Side-chain changes in an antibody Fv against an SCP2 domain protein

The target is an SCP2 sterol-binding domain-containing protein from Chloroflexota.

Target sequence: MPIPDTAKEIIEAMPRAFQPEKAQGLRATYQLELSGEGGGTWVMEIADGRCQVREGRADAPDGTLTMAASDYVALAKGELDVMGAFMSGRIQFQGDLGLAAKLPSLFKR

Starting Fv, numbered sequentially along each chain: VH: EVQLVESGGGLVQPGGSLRLSCAASGFSFSDAIMNWVRQAPGKGLEWVSWISDEGDLAYYADSVKGRFTISRDNAKNSLSLQMNSLRDEDTAVYYCARIDIESPRGGLDVWGQGTTVTVSS VL: DIQMTQSPSSVSASVGDRVTITCRASQGIGIYVAWYQQKPGKAPKFLIYAASTLQSGVPSRFSGSGSGTDFTLTISSLQPEDFATYYCLQLYVIPLTFGGGTKVEIK

Predicted complex (target, then binder):
Amino acid sequence: MPIPDTAKEIIEAMPRAFQPEKAQGLRATYQLELSGEGGGTWVMEIADGRCQVREGRADAPDGTLTMAASDYVALAKGELDVMGAFMSGRIQFQGDLGLAAKLPSLFKR
Amino acid sequence: EVQLVESGGGLVQPGGSLRLSCAASGFSFSDAIMNWVRQAPGKGLEWVSWISDEGDLAYYADSVKGRFTISRDNAKNSLSLQMNSLRDEDTAVYYCARIDIESPRGGLDVWGQGTTVTVSS
Amino acid sequence: DIQMTQSPSSVSASVGDRVTITCRASQGIGIYVAWYQQKPGKAPKFLIYAASTLQSGVPSRFSGSGSGTDFTLTISSLQPEDFATYYCLQLYVIPLTFGGGTKVEIK
């Protein structure tokens, strides 16, 4: 299946890519903040082995992921060097660092 | 017994290189975000570097970026810091310390005893 | 980067005194603050995380409070073993940053 070309479509597909077996016992709210063309704000809520996404802002997210929408699309397509982007500040995370470390494993690649 | 033990410190000239190691035991190493923290003589604590539990993400303080490389080997329960282009200001005791990824909002909860690096002409 | 401004830099106190140490973050960091005790020649000891949660085995005379930008470590009745340097650490965003430390000395 082709990867969608927009950040919104990719984010809305994340619940289908979610791996409940990697999230046993996890209850977390992630805020996604994407800048630039096609950007916006989304909330991803994980609880009870389920992942839900919605547009908007959480009152008290456990972690906030910030990056350009174009980088998010590149990430989803396997075209972004994740470690390099993280080290250079193109991907930024605020909040519970354990949740940052878990995020890559929660979704099918 | 949960334990971290650093090694590899020593005396080195400016511009030289040194590799520090940290051996972990008594806990699941692959459940830990690992860190290096240093303390210059008579000074406070300075965070140096961070590496994710799987080793796929790392970050460095600006003072060491481009010169230091953090790495881990989860099969051997070991953490490393390769230090290149060393300067006088890198003289410090270097600690390894962990963040347990299963501890919400946790901190650097386990520390080694430190290994001393001295950069001097 | 988040600056953690810790005060005072030192305090002279007697056994039994109440000691208060503060940290101020340069931006809101929720409760992502830890506190450490360090004695000369030793590694830091983990005291408090999430601003107010005591680590297992830490005496109840230690307490932490605060959220947002202002955080406090309190020792309700200072004991001889509490003479040490104390550090706050923010773990909200990378790079992690420590406060400058507070040395608690015998009066």

All structures here are predicted, and effects on binding are judged from the computed interfaces rather than measured.

Round 1 makes the change H:W50→M in CDR-H2 (H: and L: mark the antibody's heavy and light chains; target residues have no prefix). The tryptophan rests against F86 on a target helix. Methionine is expected to reduce affinity sharply. The complex can no longer be modelled reliably, which suggests that a flexible chain is a poor substitute for the broad aromatic ring.

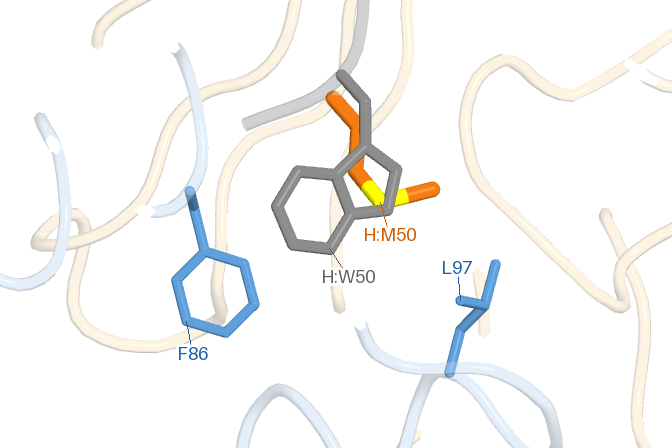
H:W50→M beside F86 and L97, with the old side chain gray, the new one orange and target residues blue. Throughout, dashed lines are the polar contacts of just the one model drawn; only those that persist from model to model count as bonds in the text.

Round 2 tries H:R105→G in CDR-H3, where arginine forms a salt bridge with D62 and a backbone hydrogen bond to D96. Affinity is expected to fall, and the starting design remains the template. Glycine keeps the backbone bond, so the missing charge pair is a likely cause, although a looser loop may also contribute. Elsewhere, H:A58 meets M83.

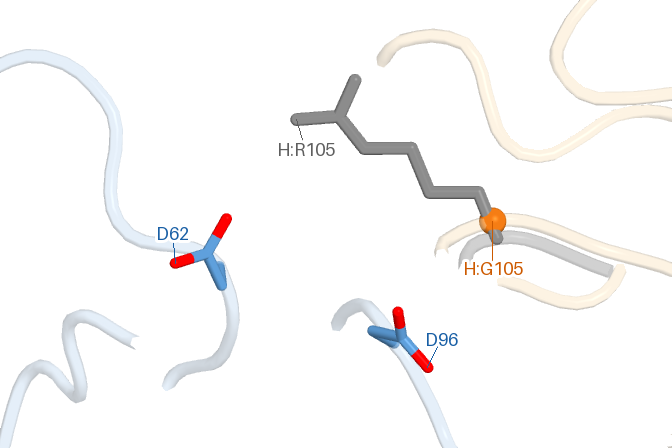
H:R105→G with target residues D62 and D96.

In round 3, H:D53→N alters a CDR-H2 residue that only grazes A101. The change is expected to enhance affinity, and the variant becomes the template. Asparagine touches A101 just as lightly. H:A58 gains contact with M83, but it also did so in round 2, so the contacts hardly explain the benefit. Removing a negative charge near a nonpolar surface may help.

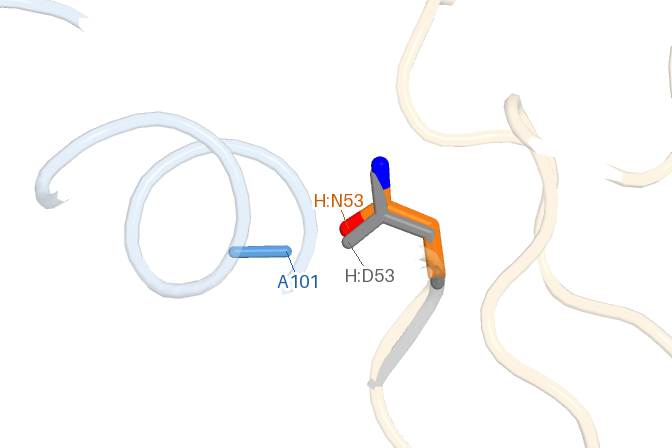
H:D53→N next to target residue A101.

Round 4 places H:I101→P in CDR-H3, where isoleucine lies against G98 and K102. A large reduction in affinity is expected. No dependable binding arrangement emerges, perhaps because proline both removes much of the packing surface and constrains the loop's backbone.

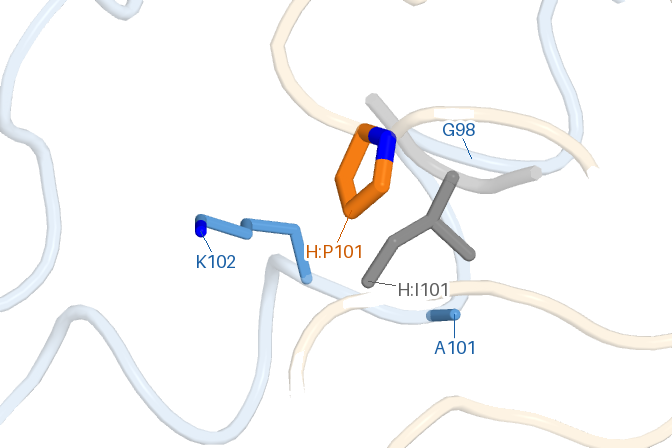
H:I101→P with target residues G98, A101 and K102.

Round 5 pairs H:G55→M in CDR-H2 with H:P104→D in CDR-H3. The glycine brushes M83, and the proline brushes D96. Together the changes are expected to reduce affinity greatly, and the Fv's placement becomes uncertain. Losing glycine could strain its loop, and aspartate could repel D96, but the effects cannot be separated.

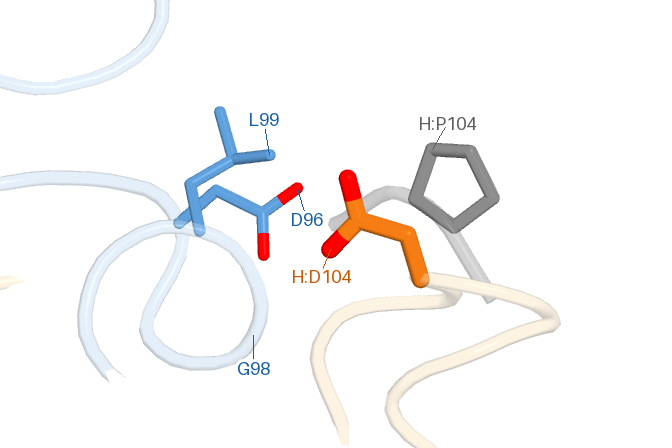
H:P104→D, laid onto the template's pose, near target residues D96, G98 and L99.

Round 6 combines H:I33→L, H:G55→F and L:Y92→F. In CDR-H1, H:I33 contacts L97 and A101, while H:G55 sits at the edge of M83. In CDR-L3, L:Y92 covers Q94 and G95 and shares a backbone hydrogen bond with G95. Expected affinity drops steeply, with no trustworthy complex to inspect. A bulky replacement for H:G55 is common to this round and the previous one, making it a suspect, though it is never tested alone.

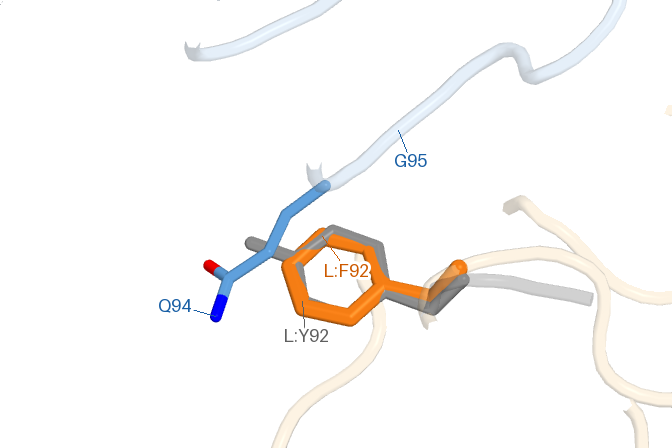
L:Y92→F beside target residues Q94 and G95.

Round 7 returns to the isoleucine against G98 and K102 with H:I101→E. This is expected to reduce affinity severely. Despite the nearby lysine, glutamate yields no convincing bound structure. Taken with the proline result, this suggests that the site needs a sizeable nonpolar side chain on an ordinary backbone.

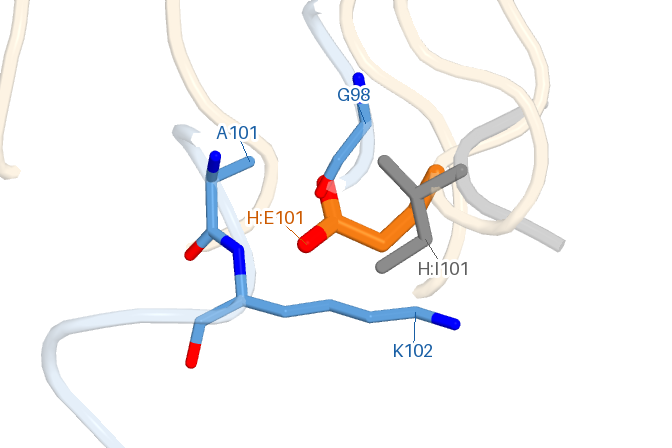
H:I101→E, superimposed on the template's pose, with target residues G98, A101 and K102.

Round 8 introduces H:D56→L and H:A58→I in CDR-H2, and H:S103→V in CDR-H3. The aspartate skims M83 and P104, the alanine contacts M83, and the serine has no lasting partner. The set is expected to enhance affinity and is carried into the template. H:L56 now sits against P104, H:I58 spans M83 and M87, and H:S52 meets A101, while H:V103 stays unengaged. Fuller hydrophobic coverage of the target's helices is the probable reason, though no single change can take the credit.

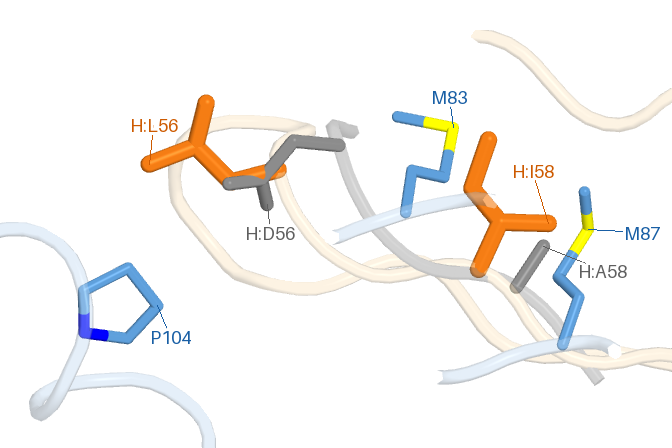
H:A58→I and H:D56→L with target residues M83, M87 and P104.

Round 9 makes L:Y92→N and L:L96→W in CDR-L3. The tyrosine lies over Q94 and G95, and the leucine only just reaches L97. The pair is expected to reduce affinity. Tryptophan does press against L97, and asparagine keeps and adds to the hydrogen bonding with the G95 backbone. However, the tyrosine's packing is gone and L:V93 loses Q94, losses that may outweigh the gains.

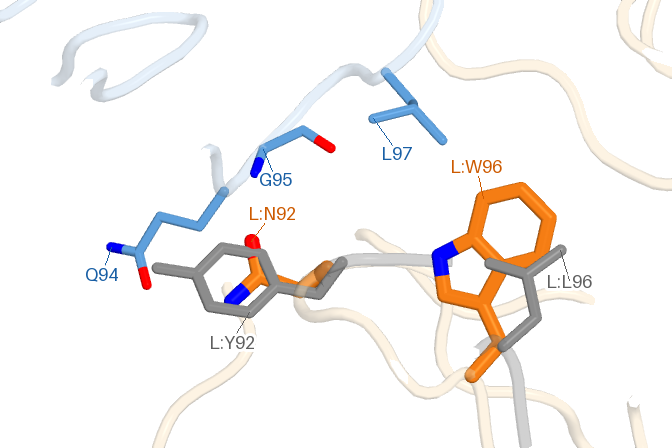
L:Y92→N and L:L96→W with target residues Q94, G95 and L97.

In round 10, H:I58→V shortens the side chain that spans M83 and M87. Affinity is expected to stay about the same, and the template keeps isoleucine. Valine reaches both methionines, so the extra carbon appears dispensable.

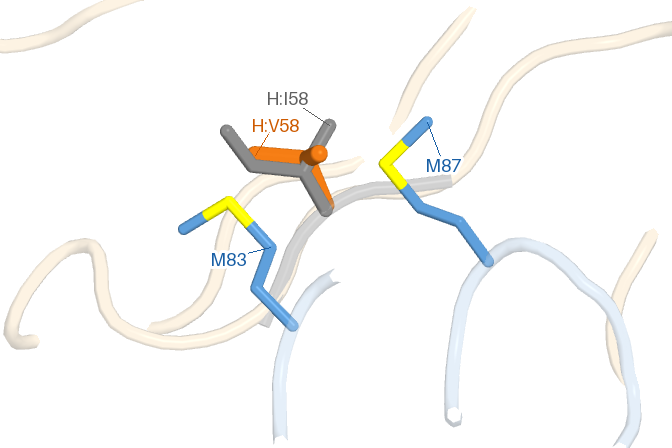
H:I58→V beside target residues M83 and M87.

Round 11 joins H:S28→T in CDR-H1 with L:I94→L in CDR-L3. The serine makes no consistent target contact, whereas the isoleucine nestles against F86 and L97. Enhanced affinity is expected, and both changes enter the template. Leucine has the same partners and threonine finds none, so the contacts leave the gain unexplained. A better fit of leucine's shape is plausible but not isolated.

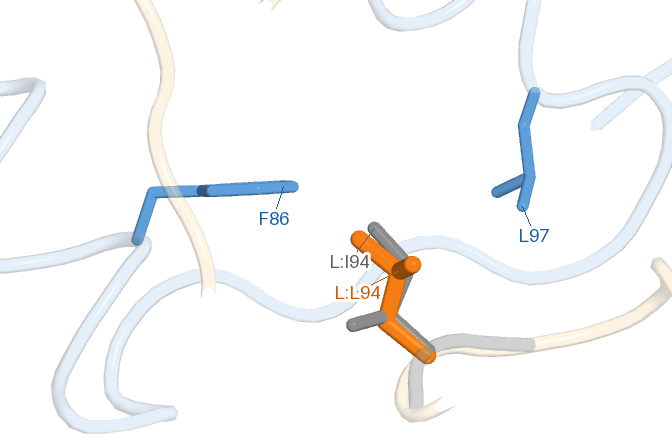
L:I94→L with target residues F86 and L97.

Round 12 tests H:W50→D, H:N53→H and H:P104→S. The tryptophan leans on F86, while the asparagine and proline lightly touch A101 and D96, respectively. The combination is expected to reduce affinity. Aspartate lets go of F86, histidine settles against A101 and K102, and serine remains marginal. Loss of the aromatic ring is again a likely cost. The penalty is milder than in round 1, possibly because the histidine or the improved template compensates.

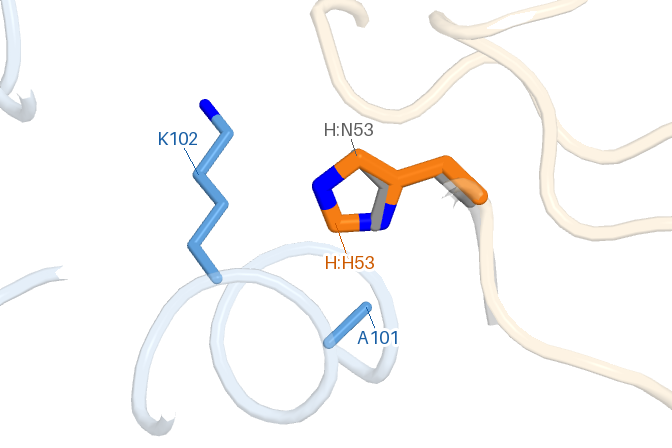
H:N53→H near target residues A101 and K102.

Round 13 makes L:L91→V at a CDR-L3 position on the fringe of G95 and L97. No appreciable shift in affinity is expected, and the change is not kept. Valine is equally peripheral, which probably explains the tolerance.

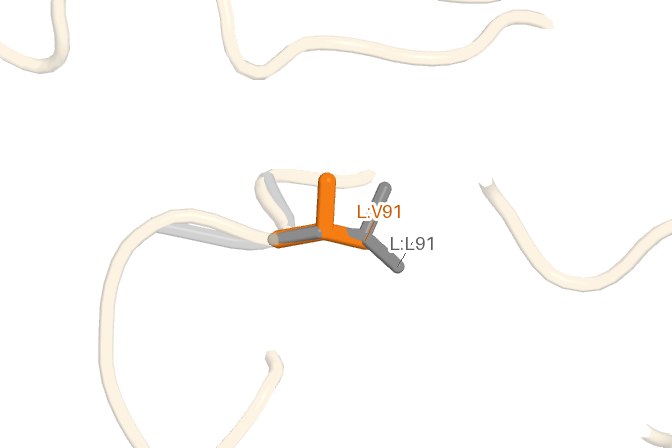
L:L91→V, with no target residue near enough to be drawn.

Round 14 brings together H:L57→M, L:L91→T and L:L94→V. In CDR-H2, H:L57 contacts F86 and P104; L:L91 borders G95 and L97, and L:L94 fits against F86 and L97. These changes are expected to reduce affinity. Methionine keeps its predecessor's partners and adds A100, threonine stays peripheral, and H:I33 regains L97. Valine, however, loses steady contact with the target, and H:Y59 parts from M87. The shorter reach of L:V94 may be responsible, but the other changes cannot be excluded.

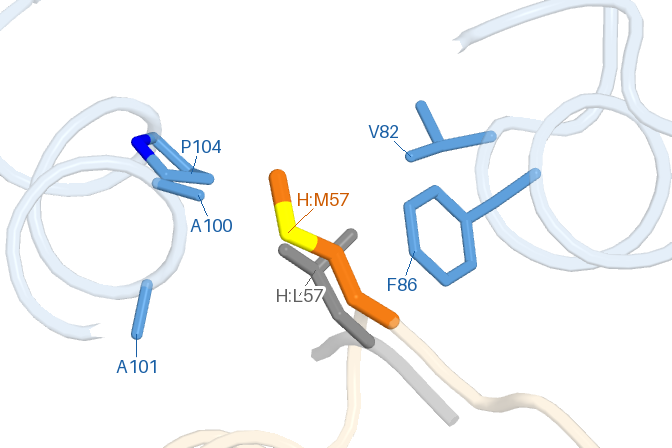
H:L57→M among target residues V82, F86, A100, A101 and P104.

Round 15 couples H:E54→H in CDR-H2 with L:Y32→N in CDR-L1. The glutamate grazes S105, while the tyrosine lies across G95 and D96 and hydrogen-bonds to the D62 backbone. Expected affinity is essentially unchanged, and the template stands. Histidine has no stable partner and asparagine retains only G95. H:L57 also loses P104 and H:I101 loses G98. Meanwhile H:R105 moves against D96 and restores its salt bridge with D62, absent from the template by this stage, which may offset the losses.

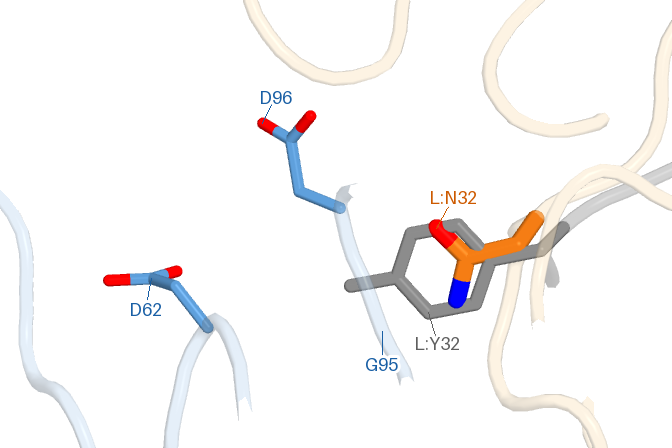
L:Y32→N with target residues D62, G95 and D96.

The best design overall is the template from round 11, carrying H:S28→T, H:D53→N, H:D56→L, H:A58→I, H:S103→V and L:I94→L. Together these are expected to enhance affinity greatly over the start, and the interface is modelled with confidence.

Final Fv: VH: EVQLVESGGGLVQPGGSLRLSCAASGFTFSDAIMNWVRQAPGKGLEWVSWISNEGLLIYYADSVKGRFTISRDNAKNSLSLQMNSLRDEDTAVYYCARIDIEVPRGGLDVWGQGTTVTVSS VL: DIQMTQSPSSVSASVGDRVTITCRASQGIGIYVAWYQQKPGKAPKFLIYAASTLQSGVPSRFSGSGSGTDFTLTISSLQPEDFATYYCLQLYVLPLTFGGGTKVEIK

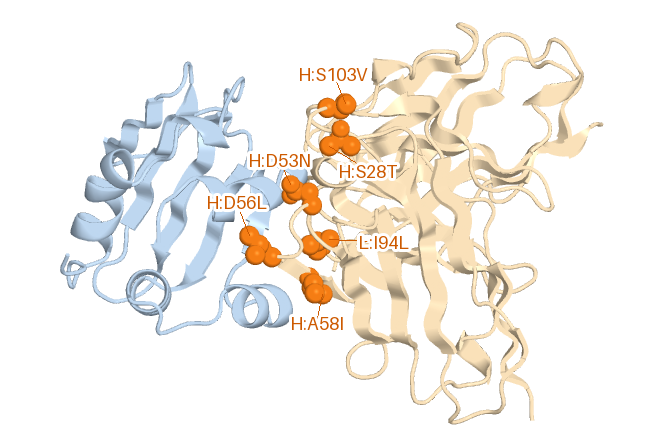
The whole final complex, with the target pale blue, the Fv pale orange and side chains that differ from the start as orange spheres.

The predictions favor a binder that covers the target's helical patch of M83, F86, M87, L97, A101 and P104 with nonpolar side chains. F86 is central, surrounded by aromatic H:W50 and H:Y59 and by the leucines H:L57 and L:L94. The methionines accept either H:I58 or H:V58, with H:Y59 and H:Y60 also bordering M87. Near A101, neutral H:N53 is preferred to aspartate. G98 and K102 suit the aliphatic bulk of H:I101, while acidic H:E102 pairs with the lysine's charge. Along Q94 to D96, the favored design combines packing by L:Y32, L:Y92 and L:V93 with backbone hydrogen bonds, and keeps H:R105 available for D62, although L:Y32 appears replaceable in at least one combination.

The predictions argue against removing the ring of H:W50, replacing H:I101 with proline or glutamate, and cutting H:R105 back to glycine. With less certainty, because the changes come in groups, they also discourage bulk in place of H:G55, loss of the ring at L:Y92, and shortening of L:L94.